The target is an IPT/TIG domain-containing protein from Alicyclobacillus: MWMLGASLIGHSISGQHVTTPAQSHSGIRATVISSEPSSEIQITLSGTIQNGALVLPVVLTQNVGGHTVTIKGSAMLDTGDQMAVTVDGTALEEAGEIPSNSVTIYGFGGSSQVRQYLDISIAPAQLSDAPFVSNITAYGGEEVIDQAVGGSAAQGTPYVACIGLPVLSQGTLVVHGNRWSWTYTPLM

The starting design is a 64-residue minibinder: DLEIEIRFRFRYRGNEYFFTVTITIRGDTATVSVSASSDDDSEFEFSFESRSLRDLIFRLFELL

Modelled complex:
């Protein structure tokens, strides 16, 4: 009998038992443990559209120079965003020391400071070792994330990231009625 | 309200196995269901708890 845990919010939840395989052997198990499995893995995430947005719980990790910063929160999936990843720089900096660079962008009404965050990886919060983004440079800052998620999102759901078209187009996104799904191959 | 489906295929000792793992998250509750089949007509269904994809793949291999 197999007893394994999956926890959405840190609680252990017992699974259901359906059928135990009949053909296990100790020699077969040793072979499986000792060799890398040949596999093709696809992950499909599905949910309902929330207030006109595709919202995904994520874990965001930055690993620079042997230091790891991890935050959890909501990400918006936004096919209208030309940036691959936009992040909430304040949340990252509050979680720890984070190397960043500042660049200046110019627009109507003047210039803005935008920070770069190196070595960003993002995975579903429930599958933290199945990232769909790995070791990329993201742009951030409070003003930048607000612009990426439509400015008024702070009234409803504070986002830690916006996942744009360059990431979403590497998989298959389907929106039908009030449901969305996104299929990708994890970067393991 | 979130559903995660993991599909993978692998070969082991001349057989081809297909696994579908479904994680359904409703509020505070997560349910994991596993369906597996092979090209020799074996079918397996079972459920368990797992917090990582790597651990899930390792556990599924132990059933073979």

The binder's first strand pairs with a target strand through backbone hydrogen bonds to Glu40, Gln42, Thr44 and Ser46. Its side chains cover the target's hydrophobic Ile41, Ile43, Leu45, Leu56 and Trp180, while the binder's helix meets the target loop around Asp129.

Structures and binding changes alike come from computer predictions of each variant's interface, not from measurement. Each trial makes replacements in the parent, the best design so far.

## Trial 1: D40E

Does D40E matter, when the binder's loop residue Asp40 has no stable contact with the target? Predicted binding is unchanged, and the parent stays. The binder shifts, but its Glu40 offers the same charge and likewise finds no partner.

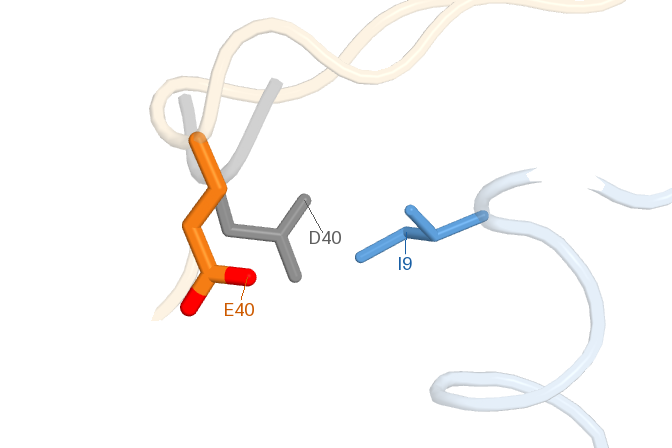
D40E near target Ile9, with the old side chain gray, the new one orange and target residues blue. In every panel, a dashed line is a polar contact in that particular model; some don't hold up in repeat predictions, and the text doesn't count them.

## Trial 2: R7K/F44W/E62Q

Binder Arg7 pairs with the backbone of target Gln42, while Phe44 in a loop and Glu62 in the helix graze target Ala22 and Arg29. What does R7K/F44W/E62Q do? Predicted affinity holds level, so the parent remains. Lys7 keeps the backbone bond, which needs no particular side chain, Trp44 rests on target Thr19, and Gln62 has no lasting contact.

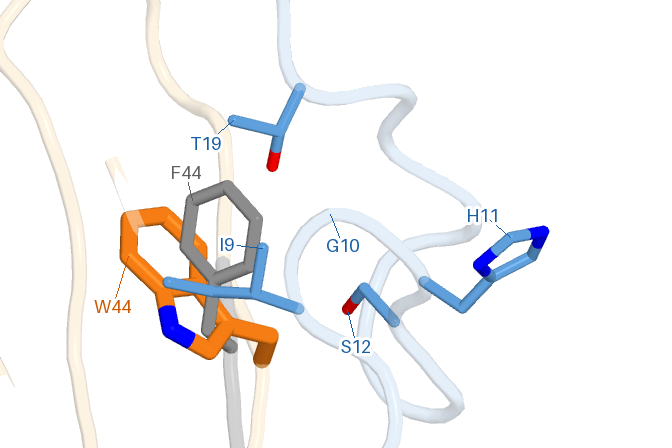
F44W with target Ile9, Gly10, His11, Ser12 and Thr19.

## Trial 3: F61L

What if F61L removes the helix ring that lies against target Val32 and Pro37? The replacement is computed to be neutral and is not kept. Leu61 makes neither contact, suggesting that this patch contributes little.

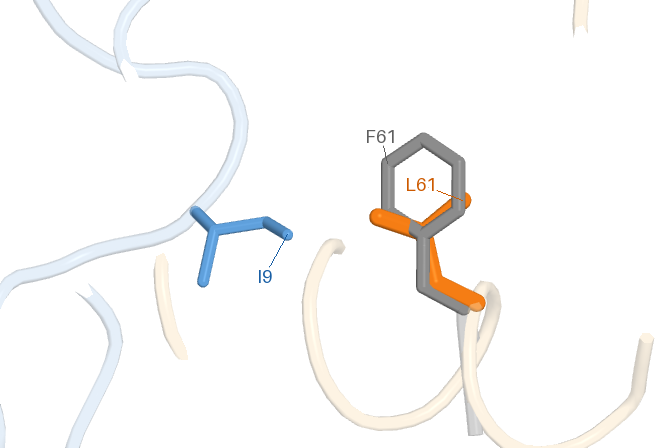
F61L near target Ile9.

## Trial 4: S50V

The binder's Ser50 sits in a loop without a consistent target partner, so how does S50V fare? Predicted affinity decreases, and the variant is dropped. It cannot be placed reliably on the target, leaving no contacts to interpret. Perhaps a branched, nonpolar side chain disturbs the loop's shape.

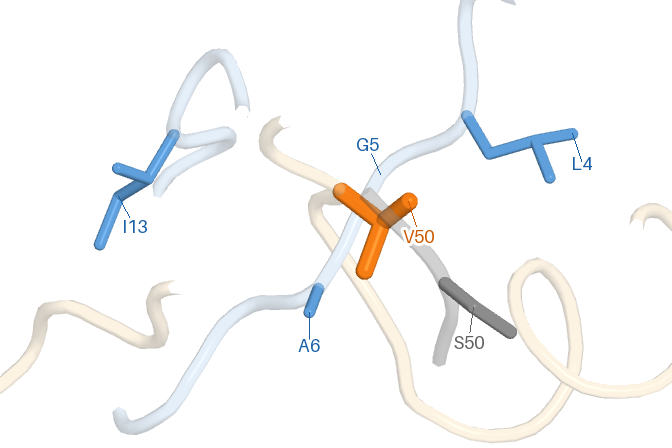
S50V with target Leu4, Gly5, Ala6 and Ile13.

## Trial 5: R9N/F48L/F61Y

Binder Arg9 forms a backbone bond and a salt bridge with target Glu40, Phe48 meets target Leu4, and Phe61 meets target Val32 and Pro37. What follows from R9N/F48L/F61Y? Predicted binding is about the same, and the parent stands. The new residues only brush target Glu40, Leu4 and Val32, so the salt bridge appears dispensable in this combination.

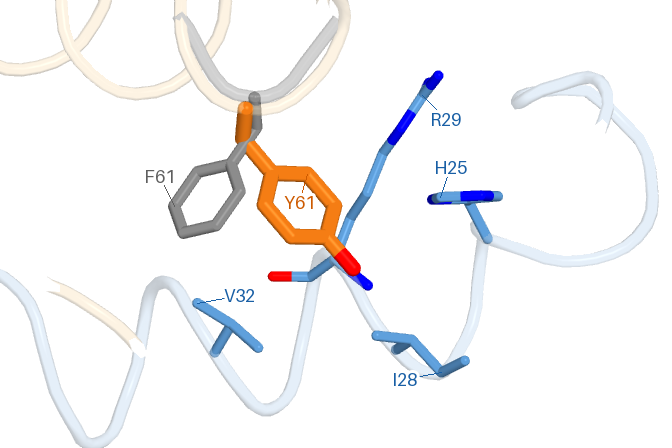
F61Y with target His25, Ile28, Arg29 and Val32.

## Trial 6: R7Y/R9T/G27I

R7Y/R9T/G27I replaces the arginines paired with target Gln42 and Glu40, plus a loop glycine outside the interface. How does the design respond? Predicted binding is greatly reduced, and the set is rejected. No trustworthy complex emerges. Losing both positive charges near target Glu40 could be responsible, as could restricting a turn that needs glycine's flexibility.

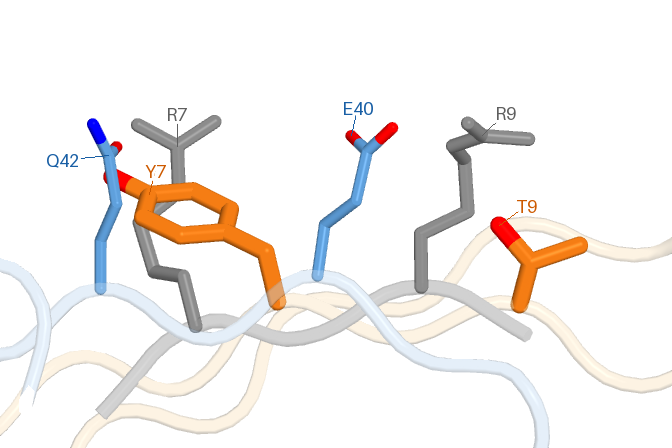
R7Y/R9T with target Glu40 and Gln42.

## Trial 7: F48Y

What happens when F48Y adds a hydroxyl to the loop ring resting on target Leu4? Predicted affinity increases, making this the new parent. The binder repositions, and Tyr48 has no persistent target contact. The contacts do not explain the gain, though tyrosine may suit an exposed position better.

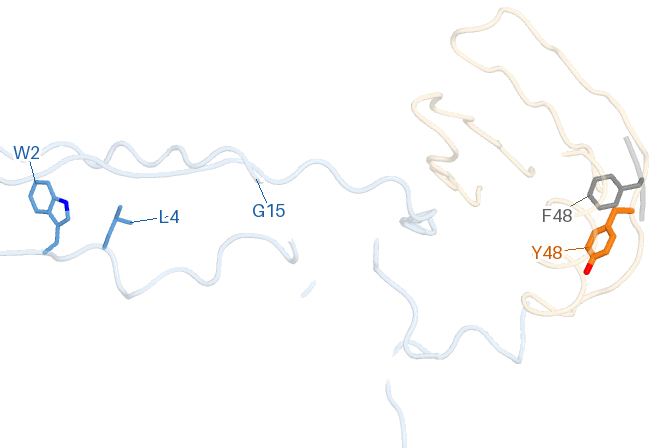
F48Y with target Trp2, Leu4 and Gly15.

## Trial 8: R51T

In this parent, loop residue Arg51 lies against target Gln126 and hydrogen-bonds to it. Does R51T make a difference? Predicted binding is unchanged, and the parent is retained. Thr51 keeps the packing without the hydrogen bond, which therefore seems to add little.

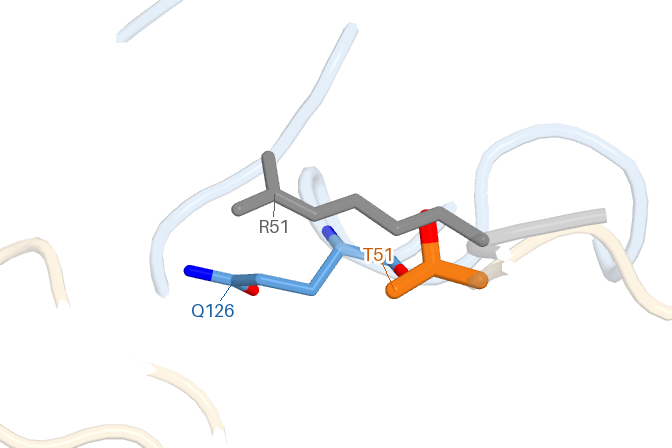
R51T beside target Gln126.

## Trial 9: L2I/A36S/R51S

Binder Leu2 nestles against target Leu56, Pro57 and Trp180, Ala36 in the third strand has no target partner, and Arg51 engages target Gln126. Where does L2I/A36S/R51S lead? The set is computed to be neutral and is left behind. Ile2 retains only Pro57, and Ser51 still touches Gln126, so the reduced contact seems tolerable here.

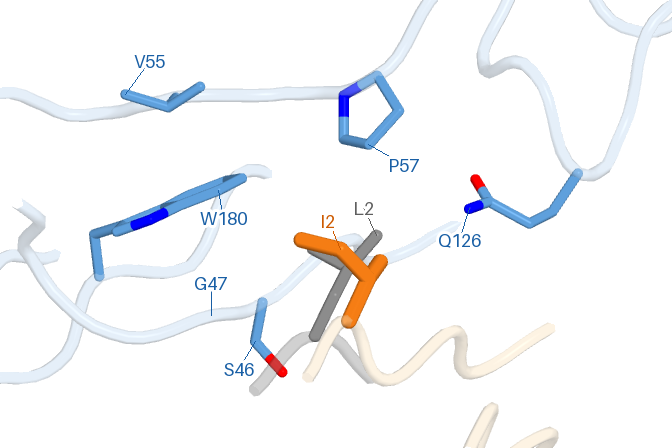
L2I with target residues including Val55, Pro57 and Trp180.

## Trial 10: E5T/F8L/R51T

What about E5T/F8L/R51T, given that Glu5 pairs with target Thr44, Phe8 covers target Ile41 and Arg51 bonds to target Gln126? Predicted binding is improved, and all three carry forward. Thr5 and Leu8 preserve the old contacts, Thr51 skims target residues 126 to 129, and Arg9 gains packing against target Glu40.

R51T alone was neutral, which points to the strand replacements or the combination. Threonine favors strands and leucine may fit Ile41 more comfortably, but neither is tested alone.

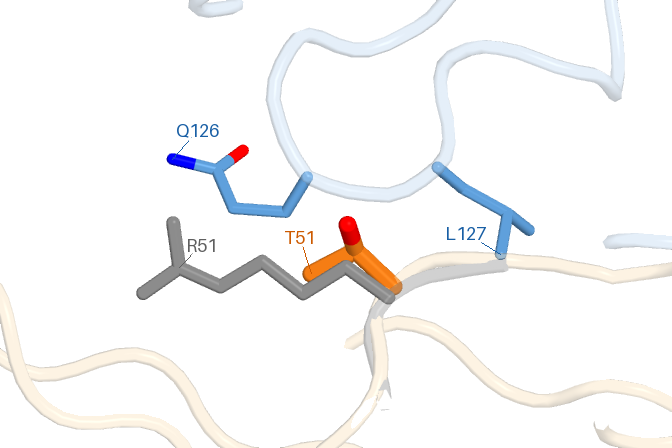
R51T with target Gln126 and Leu127.

## Trial 11: E16R/A30S/V34A

E16R/A30S/V34A alters the binder's second and third strands, where Ala30 grazes target Gly10 and Glu16 and Val34 lack regular target contacts. What is the effect? The combination is computed to be favorable and becomes the parent. The binder shifts, yet none of the new residues steadily engages the target. The benefit may come through the binder's own fold, and no single replacement can be credited.

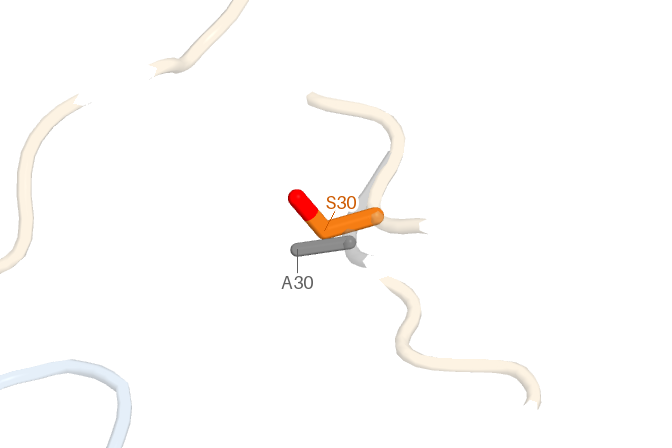
A30S, with no target residue close enough to draw.

## Trial 12: T5Q/I57K/F58V

Binder Thr5 pairs with target Thr44. In the helix, Ile57 lightly touches target Ile9 and Ile41, and Phe58 has no stable target contact. Does T5Q/I57K/F58V change things? Predicted affinity stays about level, so the parent continues. Gln5 keeps the backbone bond, and Arg7 gains a hydrogen bond to target Gln42. Lys57 leans on target Ile41, probably using the nonpolar part of its side chain.

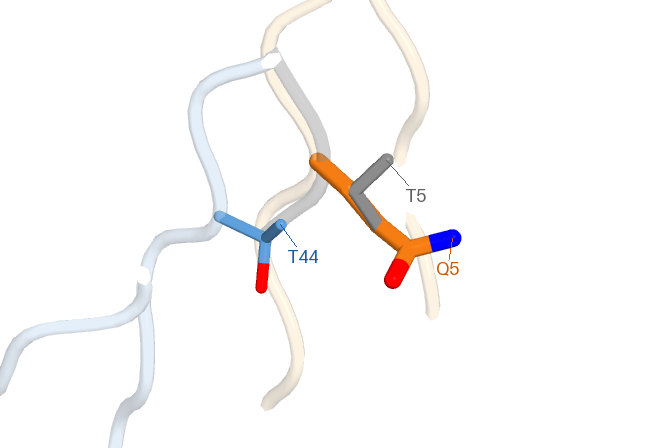
T5Q beside target Thr44.

## Trial 13: R54V

The backbone of helix residue Arg54 hydrogen-bonds to target Asp129, so what comes of R54V? Predicted binding is unaffected, and the replacement is not adopted. Val54 makes the same bond, suggesting that backbone placement matters more here than charge.

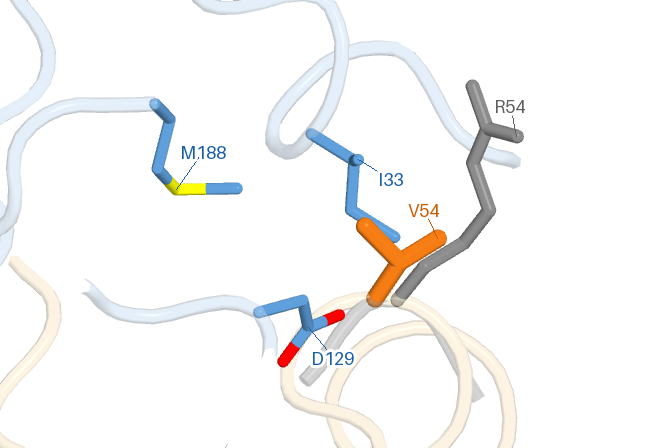
R54V with target Ile33, Asp129 and Met188.

## Trial 14: I4E/T5K/S50T

Binder Ile4 sits against target Leu45, Gln126 and Leu127, Thr5 pairs with target Thr44, and Ser50 has no regular partner. How does I4E/T5K/S50T turn out? Predicted affinity decreases sharply, and the parent stays. The variant has no dependable modelled placement. Putting a charge against two leucines is a likely cause, although Lys5 may contribute, and Thr50 is branched like the valine that fared poorly there.

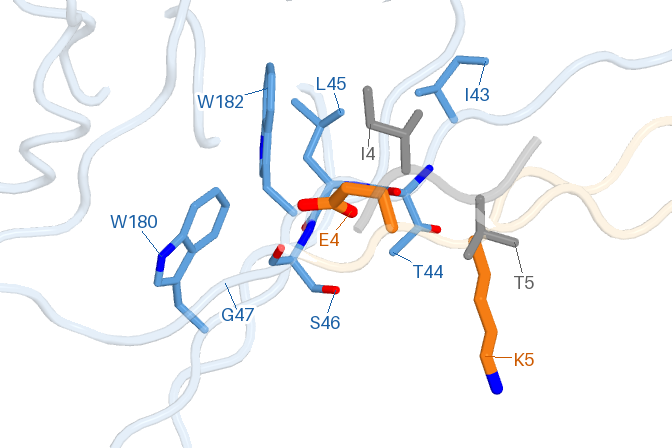
I4E/T5K with target residues including Ile43, Thr44, Leu45 and Trp180.

## Trial 15: I25L

I25L moves a methyl branch in the second-strand residue that contacts target Gln126. Does that register? It is computed to be unfavorable and is discarded. Leu25 still meets Gln126, but the binder shifts: Phe10 leaves target Ser39, and Arg11 loses a backbone bond to target Ser38. Isoleucine's shape may help keep the sheet aligned.

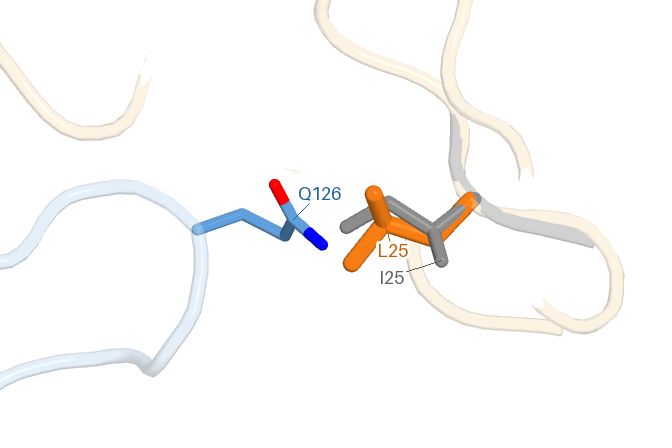
I25L beside target Gln126.

## Trial 16: D1N/L8V/F10Y

Along the binder's first strand, Asp1 brushes target Ser46, Gly47 and Thr48, Leu8 covers target Ile41, and Phe10 meets target Ser39. What does D1N/L8V/F10Y bring? Predicted binding is much reduced, and none is kept.

Asn1 still grazes the target, Val8 retains Ile41, and Tyr10 adds target Ile9 and Glu36, but Arg11 loses its backbone bond to target Ser38. As with I25L, this end of the strand pairing may loosen, though the responsible replacement is unclear.

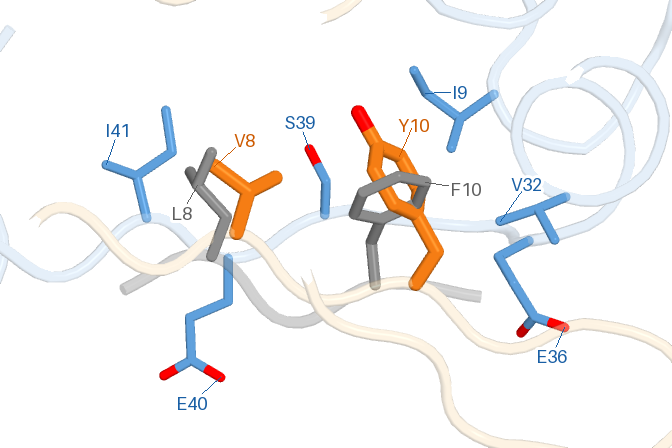
L8V/F10Y with target residues including Ile9, Glu36, Ser39 and Ile41.

## Trial 17: L60V

Helix residue Leu60 makes no sustained target contact, so what does shortening it with L60V do? Predicted affinity increases, and the variant becomes the parent. Val60 also lacks a target partner, and the binder stays in place. Contacts offer no explanation, but the helix may settle better against the binder's own sheet.

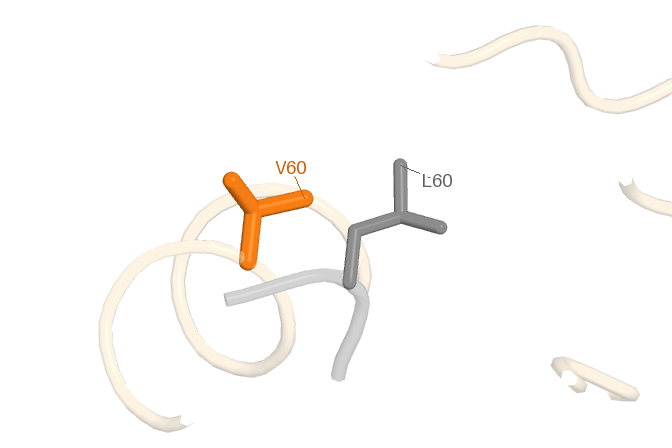
L60V, with no target residue near enough to show.

## Trial 18: L2V

How does the same shortening play out in L2V, where leucine touches target Leu56, Pro57 and Trp180? It is computed to be strongly unfavorable, so Leu2 stays. Val2 reaches only Pro57. As the binder shifts, Thr51 and Leu53 gain packing on target Gln126 and Leu127, while Ile57 loses target Met188.

Isoleucine also gave up Leu56 and Trp180 without a predicted penalty, albeit in an earlier parent and with other replacements. Those lost contacts cannot be the whole explanation, and valine's smaller volume may matter.

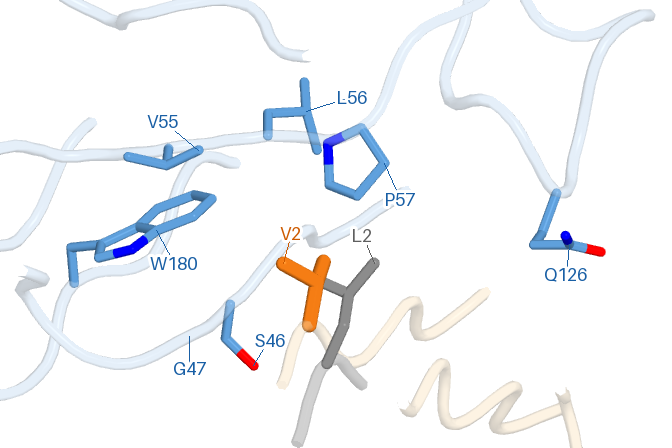
L2V with target residues including Leu56, Pro57 and Trp180.

## The resulting design

The best design comes from trial 17 and carries E5T/F8L/E16R/A30S/V34A/F48Y/R51T/L60V. Its interface is confidently modelled, and its predicted binding is greatly improved over the start.

Its sequence is: DLEITIRLRFRYRGNRYFFTVTITIRGDTSTVSASASSDDDSEFEFSYESTSLRDLIFRVFELL

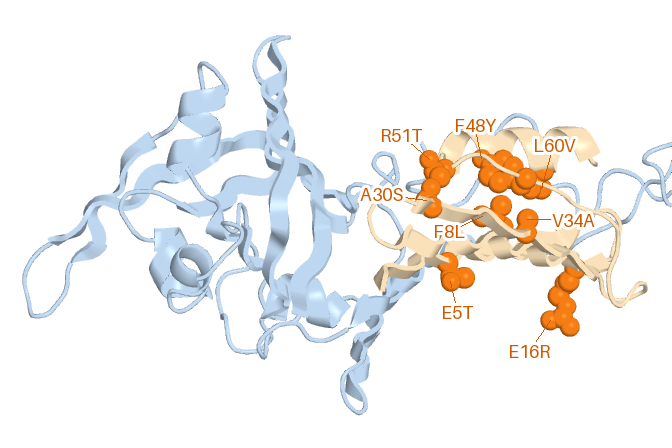
The whole final complex, with the target pale blue, the binder pale orange and side chains that differ from the start as orange spheres.

## What this target wants

The predictions favor a binder strand whose positions 3, 5, 7 and 9 pair with the backbone of target Ser46, Thr44, Gln42 and Glu40. Positions 5 and 7 each accept more than one polar side chain. The alternating positions suit hydrophobic residues: Leu2 against target Leu56, Pro57 and Trp180, then Ile4 against Leu45, Ile6 against Ile43, Leu8 against Ile41 and Phe10 against Ser39.

Beside the strand, binder Ile25 rests on target Gln126, and the nonpolar Leu53 and Ile57 cover target Ile41 and Met188. Binder Ser52 and the backbones of positions 53 and 54 hydrogen-bond to target Asp129. Replacements without direct contact, such as F48Y and L60V, can also raise predicted affinity.

The predictions disfavor valine at binder positions 2 and 50 and leucine at 25. Combined replacements suggest, less certainly, avoiding a charge at position 4, valine at 8 together with tyrosine at 10, and the joint loss of Arg7, Arg9 and Gly27.